Designing a nanobody against a DUF5678 domain-containing protein

A tryptophan on a short helix is the landmark of this site on the target, a DUF5678 domain-containing protein from the Terrabacteria group. Nearby lie a loop with an accessible backbone and a second helix bearing charged side chains and a leucine.

The target sequence is: MANQYEIRLKGHLSSQWASYFEGFKLVLGENGETVLTGEVIDQSALHGLLDRIRDLGLPLLAVNLLQNEKGRGSGPAQTETENEN

The starting nanobody is: EVQLVESGGGVVQPGGSLRLSCAASGFTFSSNVMHWVRQAPGKGPEWVSSISPRNLYPLYADSVKGRFTISRDNSKNTLYLQMNSLRPEDTALYYCARTARVLNPDGTYSFHFDYSSQGTLVTVSS

Structure prediction before any mutation:
């Protein structure tokens, strides 16, 4: 259902921006970027987040879906060959 | 040269209403995202509300949603906060702010909040 997303912004956001993105982890990159990582429940929530970024005037660089290994199905928790051997 | 001056604070009874104003000068108000932030005694700053330059997408903290309304008048360079159904926990010094963009030496940017210096005091008590 929910998926993990990585949102990359151009520029460093001070810690006061954290409350604008509740539920997201803000990490400052050495190359002058800010990376928001967090769970987005559906596409409507994703677009709402992107609209908020636009309305706050923050430069968007990338939106990446991260593979959610703890999603609905079995994750790719690495199994050595299931059979066989 | 950037100036943000709030007014409209005062003492009000629980359940009452108050309207804050913030007069802006020294920058292009109509191009800036504007914010209200408050600081209660003994606490750090708390974000209250933000509004885009086009006055289309107001954002509110959960603690004030449904009770406070942010607005702006770009022709008067003025930001407003209508506060209804006030409660004692709304007692705070209220600041207006704009997003400040700072150019770093490496050509990247940092984004901070550029606050007014004084604030306007709102006290909710009988």
């Amino acid at each position: 259902m929910a998926n993990q997303y990585e949102i990359r912004l151009k520029g460093h956001l001070s810690s006061q921006w954290a409350s604008y993105f509740e539920g997201f982890k803000l990490v400052l990159g050495e190359n002058g970027e800010t990376v928001l990582t967090g769970e987005v429940i559906d596409q409507s929530a994703l677009h709402g987040l992107l609209d908020r970024i636009r309305d706050l005037g923050l430069p968007l660089l990338a939106v990446n879906l991260l593979q959610n290994e703890k999603g609905r199905g079995s994750g790719p928790a690495q199994t050595e060959t299931e059979n066989e051997n | 040269e950037v100036q943000l001056v709030e007014s409209g604070g005062g003492v009000v009874q629980p359940g009452g209403s108050l309207r804050l104003s913030c007069a802006a000068s020294g920058f292009t108000f109509s191009s800036n995202v504007m914010h209200w932030v408050r600081q209660a005694p003994g606490k750090g700053p708390e974000w209250v509300s933000s509004i885009s330059p086009r006055n289309l997408y107001p954002l509110y903290a959960d603690s004030v949603k449904g009770r406070f309304t942010i607005s702006r008048d770009n022709s008067k360079n003025t930001l407003y906060l209508q506060m209804n159904s006030l409660r004692p926990e709304d007692t705070a010094l209220y600041y207006c702010a704009r997003t400040a963009r700072v150019l770093n030496p490496d050509g990247t940017y940092s984004f901070h909040f550029d606050y007014s210096s004084q604030g306007t005091l709102v006290t909710v008590s009988s």

All structures and binding effects here are inferred by computation, not measured. Residues are numbered sequentially along each chain, not by an antibody scheme.

At the outset, the binder's third binding loop, CDR3, rests against that tryptophan, Trp17, and pairs with the backbone of target His12 and Ser14. Binder Val33, in CDR1, meets Asp55 and Leu56 on the target's second helix. Each step mutates the template, meaning the best binder so far.

What happens when Tyr109, in CDR3, changes to Trp? The mutation is predicted to be tolerated, with no real gain, so the template stays. Both residues make a backbone-to-backbone hydrogen bond with target His12, a bond that needs no particular ring on the side chain.

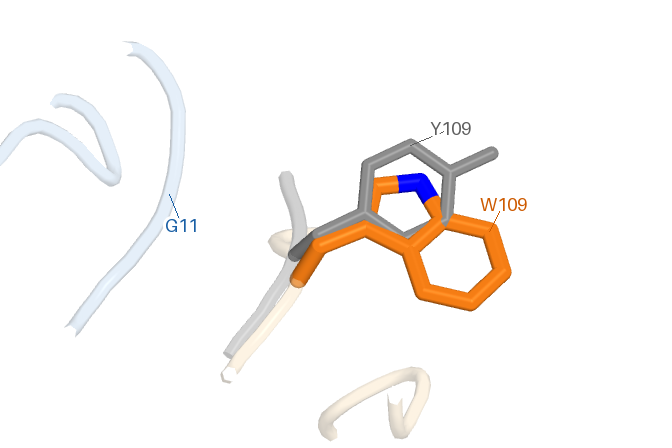
Tyr109 to Trp near target Gly11, with the old side chain gray, the new one orange and the target blue. Only one of the repeated predictions is pictured each time, with dashes for its possible hydrogen bonds; the discussion ignores those that don't recur across predictions.

How does the binder fare with Leu56 to Gly in CDR2 and His112 to Tyr in CDR3? It is more likely to bind, by the model, and both mutations enter the template. Binder position 56 has no steady contact before or after. His112 lay against target Ser14, whereas Tyr112 grazes Trp17. Elsewhere, binder Ser52 gains a hydrogen bond to target Asp55, and binder Thr99 reaches target Leu56. The benefit may come from the loops resettling, but neither mutation can be credited alone.

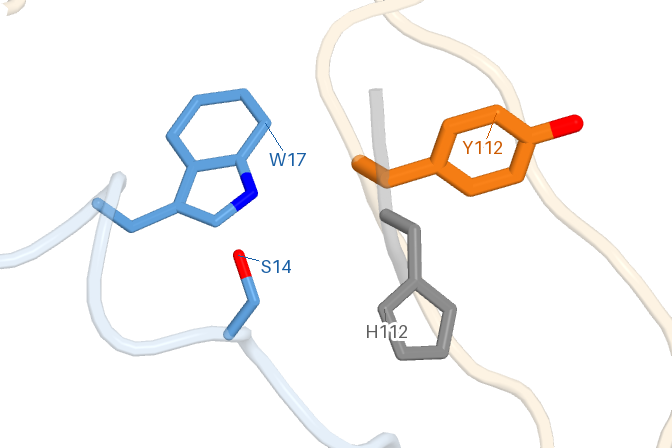
His112 to Tyr beside target Ser14 and Trp17.

What about Ser52 to Tyr in CDR2, together with Tyr109 to Asn? The pair is predicted to be severely damaging, and the model can no longer place the binder with confidence. Ser52 offered a small hydroxyl to target Asp55, and a tyrosine ring may not fit there. Asparagine could in principle keep the backbone bond to target His12, which casts suspicion on position 52.

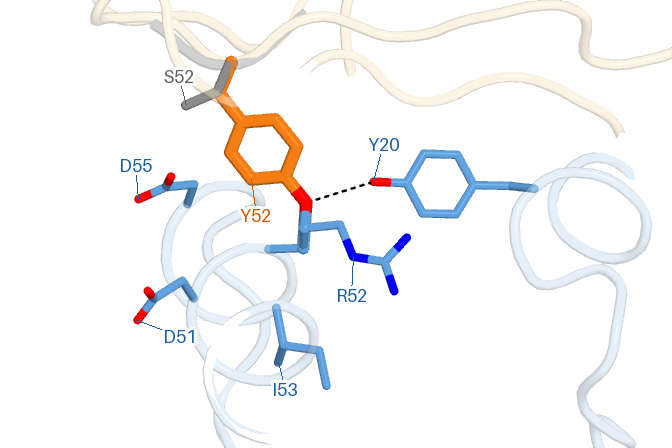
Ser52 to Tyr among target Tyr20, Asp51, Arg52 and Asp55.

Does Pro53 to Lys, also in CDR2, alter the picture? By the model, it makes binding less likely. Lysine still touches target Asp55, but binder Ser52 loses its hydrogen bond to that aspartate. Binder Arg54 loses its salt bridge to it as well, although it escapes the like charge of the target's own Arg54. Proline's rigidity probably holds its neighbours in position.

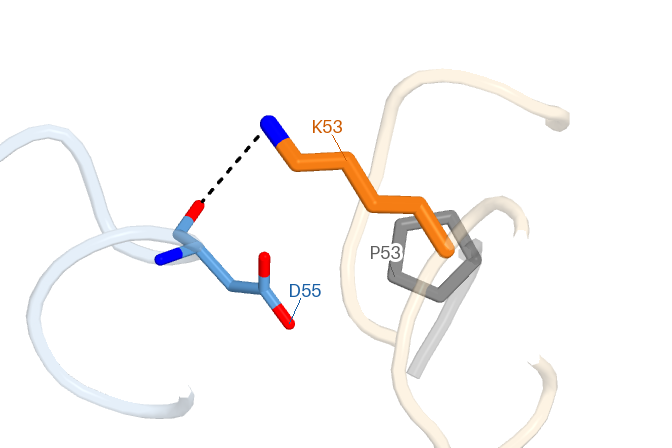
Pro53 to Lys next to target Asp55.

What follows from Val33 to Tyr and His35 to Met, at the end of CDR1? Predicted binding becomes far less likely, and no reliable arrangement of the complex emerges. In the template, Val33 fits against target Asp55 and Leu56, and His35 against target Trp17. Tyrosine may crowd the helix, or flexible methionine may be a poor substitute for a flat ring; this step cannot separate the two.

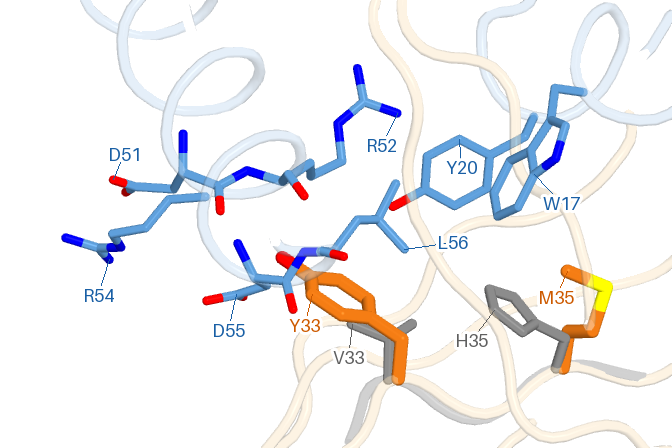
Val33 to Tyr and His35 to Met, laid onto the template's pose near target Trp17, Tyr20, Asp55 and Leu56.

How does CDR3 take Phe111 to Ile with Tyr115 to His? The combination is predicted to be damaging. Phe111 nestled against target Gly11, Leu13 and Leu58. Isoleucine keeps the leucines and the backbone bond to His12, but gives up Gly11 and touches Trp17 without the former hydrogen bond. His115 loses a faint contact with target Gln16. A new hydrogen bond from binder Arg101 to the backbone of target Gly57 does not compensate, perhaps because isoleucine fills less space than a ring.

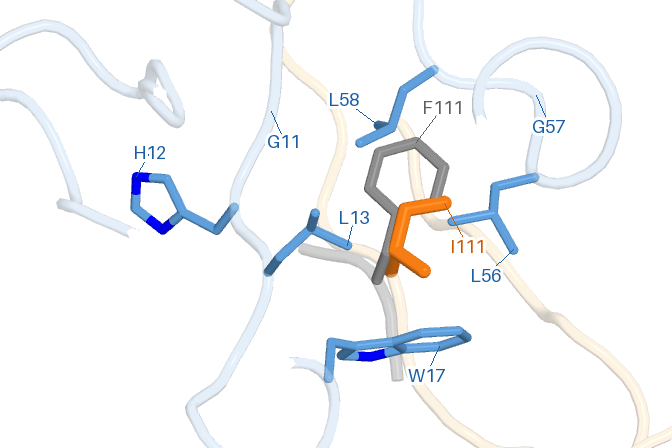
Phe111 to Ile among target Gly11, His12, Leu13, Trp17 and Leu58.

And Tyr115 to Ile alone, at the end of CDR3? This is predicted to be tolerated, leaving the template as it is. The light touch on target Gln16 disappears, as does the contact of binder Thr99 with target Leu56. Neither seems to contribute much, which hints that position 111 was the greater problem in the previous step.

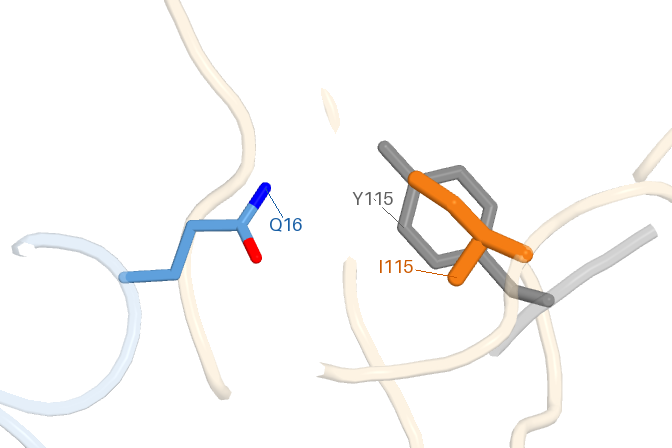
Tyr115 to Ile near target Gln16.

What do Arg101 to Pro and Tyr109 to Trp do together in CDR3? They leave the nanobody far less likely to bind, by the model, with no dependable placement on the target. Trp109 was tolerated on an earlier template and kept its bond to target His12, so proline is the likelier cause. Although Arg101 has no steady target contact, proline restricts the backbone and removes an amide hydrogen, which could distort the loop.

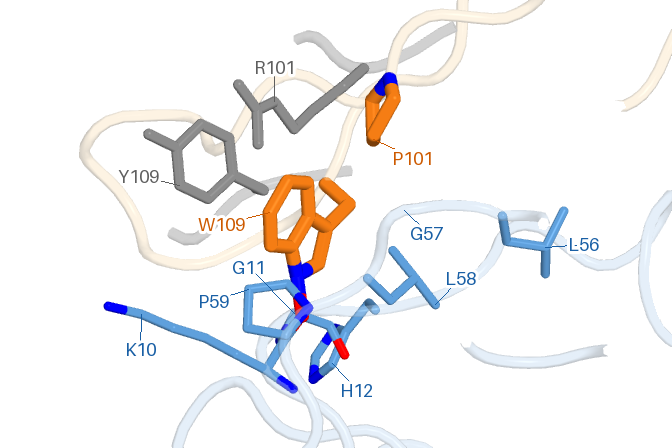
Arg101 to Pro and Tyr109 to Trp, with target Lys10 through His12 and Leu56 through Pro59.

How does Val33 to Asn play out? The model predicts it to be damaging. Asparagine only brushes target Asp55 and Leu56, where valine sat snugly. Binder Ser52 and Pro53 lose their hold on target Asp55, and binder Ser50 parts from target Tyr20, though binder Phe111 gains a backbone bond to target Ser14. A compact, nonpolar side chain here appears to help seat the neighbouring CDR2.

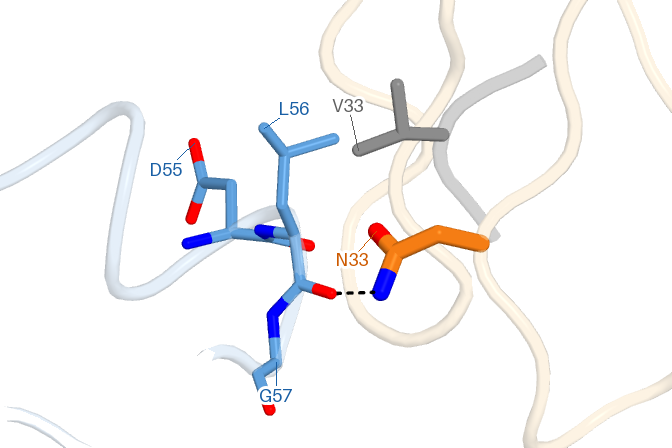
Val33 to Asn beside target Asp55, Leu56 and Gly57.

What if Leu59 to Asn, just past CDR2, accompanies Tyr109 to Asn? Binding is less likely, by the model. Leu59 spanned target Tyr20 and Arg52, while asparagine reaches only the arginine. Since position 109 keeps its backbone bond to target His12, the lost hydrophobic contact with Tyr20 is the more plausible explanation.

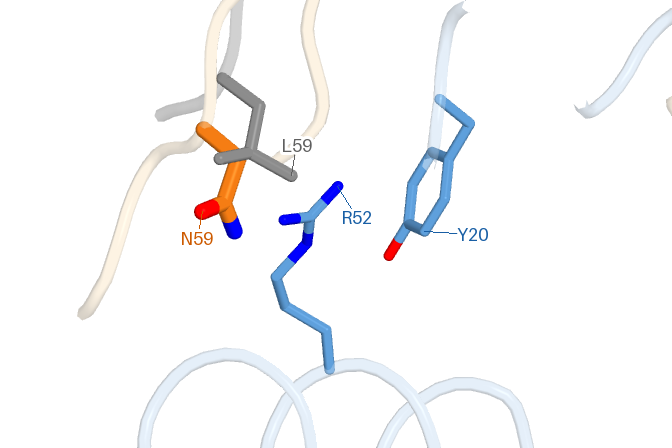
Leu59 to Asn with target Tyr20 and Arg52.

Does adding a hydroxyl, through Phe111 to Tyr, make a difference? It is predicted to be advantageous, and Tyr111 joins the template. The residue still lies against target Gly11, Leu13 and Leu58, with the same hydrogen bonds to His12 and Trp17. Tyrosine preserves the aromatic shape, but the unchanged contacts do not explain why it does better.

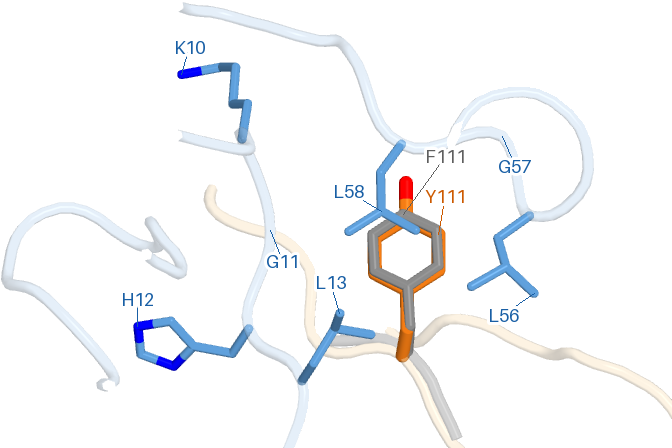
Phe111 to Tyr among target Lys10 through Leu13 and Leu56 through Leu58.

What results from Thr99 to Ala and Phe113 to Thr, near opposite ends of CDR3? The pair is predicted to be severely damaging, and the binder's position on the target becomes uncertain. In the template, Thr99 touches target Trp17 and Leu56, while Phe113 lies across target Gln16 and Trp17. Shrinking both side chains probably removes much of the surface that cradles the tryptophan, though the loss cannot be assigned to either alone.

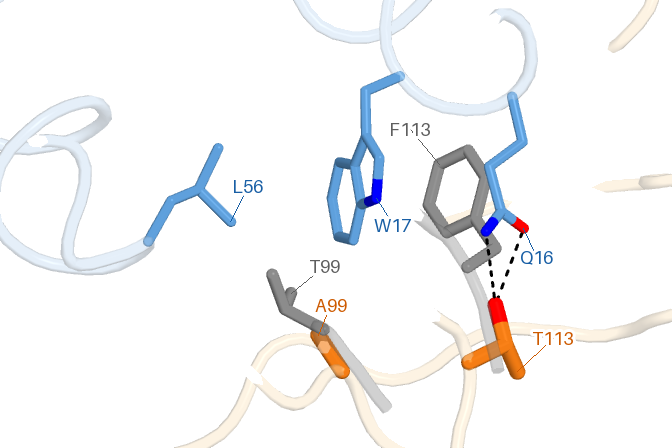
Thr99 to Ala and Phe113 to Thr near target Gln16, Trp17 and Leu56.

Where does Leu59 to Ile, paired with Tyr109 to Asn, lead? This variant is about as likely to bind, by the model, and is not carried forward. Isoleucine retains both target Tyr20 and Arg52, and Asn109 retains the backbone bond to target His12. Compared with the earlier pair of asparagines at 59 and 109, this suggests that position 59 needs hydrophobic bulk while 109 is permissive.

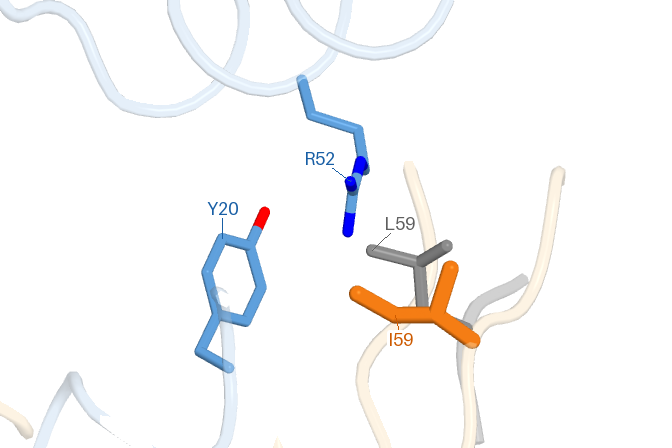
Leu59 to Ile with target Tyr20 and Arg52.

What is the effect of Ala100 to Glu, near the start of CDR3? The mutation is predicted to be damaging. Neither residue makes steady contact with the target, so the interface offers no direct explanation. A longer, charged side chain may disturb the base of the loop.

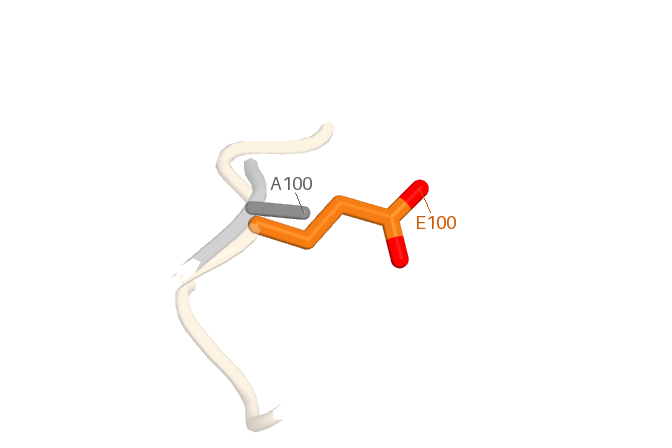
Ala100 to Glu, with no target residue close enough to draw.

How about Pro58 to Arg at the edge of CDR2, with Asp114 to Gly in CDR3? Together they are predicted to be advantageous, and both pass into the template. Neither position steadily touches the target before or after. However, binder Tyr57 now leans on target Arg52 and hydrogen-bonds to Asp55, and binder Pro45 meets target Gln16. Binder Ser52 gives up its bond to target Asp55, and the Arg54 residues of the two chains are no longer close. Altered backbone freedom may permit this rearrangement, though each mutation's share is unknown.

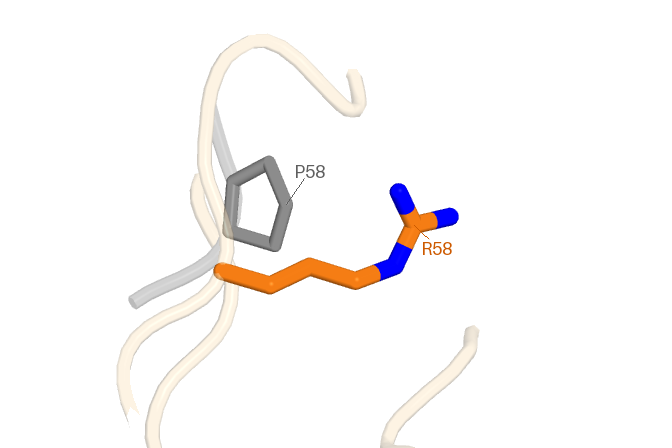
Pro58 to Arg, with no target residue near enough to be shown.

What comes of Tyr109 to Leu with Phe113 to Gly, both in CDR3? The nanobody becomes much less likely to bind, by the model, which finds no convincing way to dock it. Phe113 covered target Gln16 and Trp17, and glycine has no side chain to replace the ring. Position 109, bonded to target His12 through its backbone, has accepted other residues, so the missing phenylalanine is the stronger suspect.

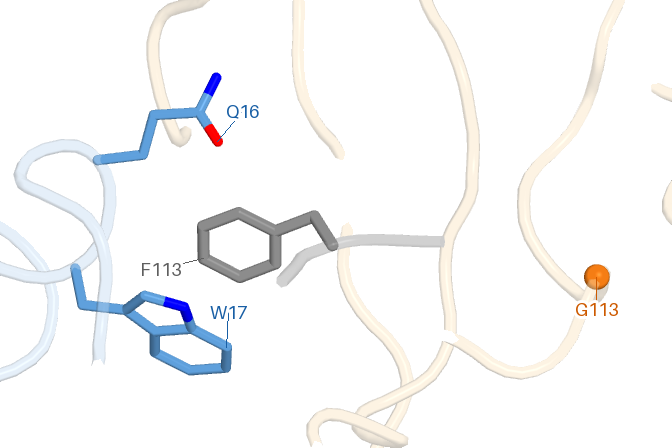
Phe113 to Gly, laid onto the template's pose beside target Gln16 and Trp17.

How does the same loop respond to Thr99 to Asn and Tyr112 to Ala? The pair is predicted to be highly damaging. Thr99 rested on target Trp17; asparagine leaves it to touch target Leu56 and hydrogen-bond to its backbone. Ala112 skims target Ser14 and Trp17, where tyrosine grazed only the latter. The new bond may be a poor trade for contact with the tryptophan, or Tyr112 may have supported the loop's shape.

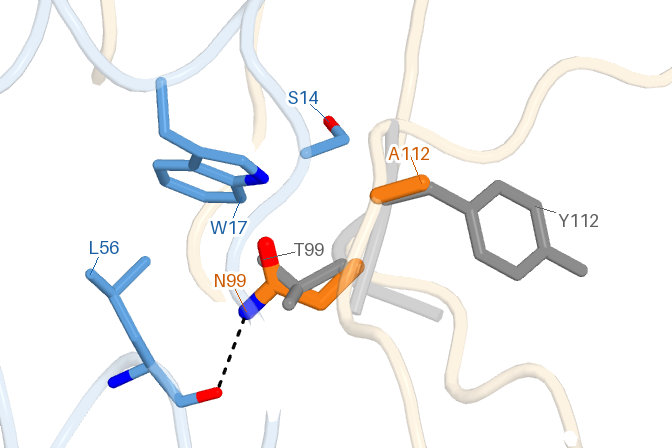
Thr99 to Asn and Tyr112 to Ala near target Ser14, Trp17 and Leu56.

What if two similar shapes trade places, with Val33 to Thr and Thr99 to Val? The model finds binding less likely. Thr33 keeps target Leu56 and hydrogen-bonds to the backbone of Asp55, while Val99 touches both target Trp17 and Leu56. These contacts do not readily explain the decline. Burying a hydroxyl at 33 may be costly, as the earlier asparagine suggests, but removing one at 99 could matter too.

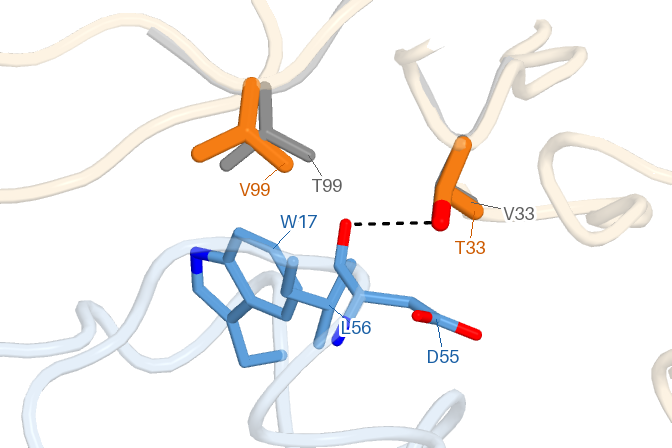
Val33 to Thr and Thr99 to Val with target Trp17, Asp55 and Leu56.

The best design overall carries Leu56 to Gly, Pro58 to Arg, Phe111 to Tyr, His112 to Tyr and Asp114 to Gly. By the model, it is far more likely to bind than the starting nanobody, although confidence in its interface is moderate.

Its sequence is: EVQLVESGGGVVQPGGSLRLSCAASGFTFSSNVMHWVRQAPGKGPEWVSSISPRNGYRLYADSVKGRFTISRDNSKNTLYLQMNSLRPEDTALYYCARTARVLNPDGTYSYYFGYSSQGTLVTVSS

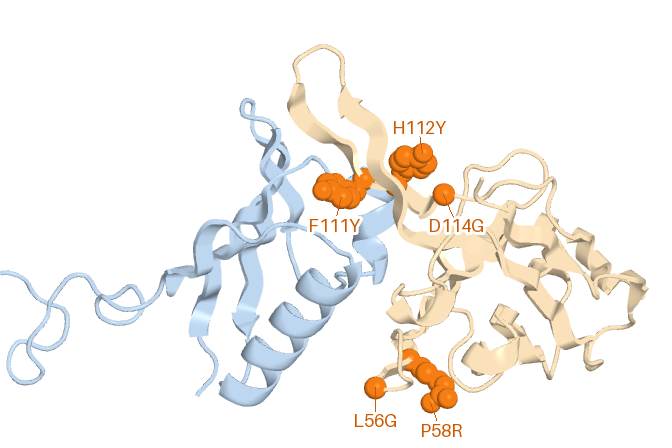
The whole final complex, with the target pale blue, the binder pale orange and the side chains that differ from the start as orange spheres.

Against this target, the predictions favor a binder that surrounds target Trp17, here using His35, Thr99 and the aromatic Phe113. They favor a ring at binder position 111, preferably tyrosine, against target Gly11, Leu13 and Leu58, with the backbones of 109 and 111 pairing with target His12. Along the second helix, they favor a small nonpolar valine at 33, proline at 53, and a hydrogen-bond donor for target Asp55, such as Ser52 or Tyr57. Leucine or isoleucine at 59 bridges target Tyr20 and Arg52.

The side chains at binder positions 109 and 115 appear more adaptable, and mutations away from direct contact can shift predicted binding either way. The predictions argue against a polar residue at 33, lysine at 53 and glutamate at 100. Less certainly, since these mutations came in pairs, they also discourage large rings at 33 or 52, asparagine at 59 or 99, proline at 101, and removing the ring at 111 or 113.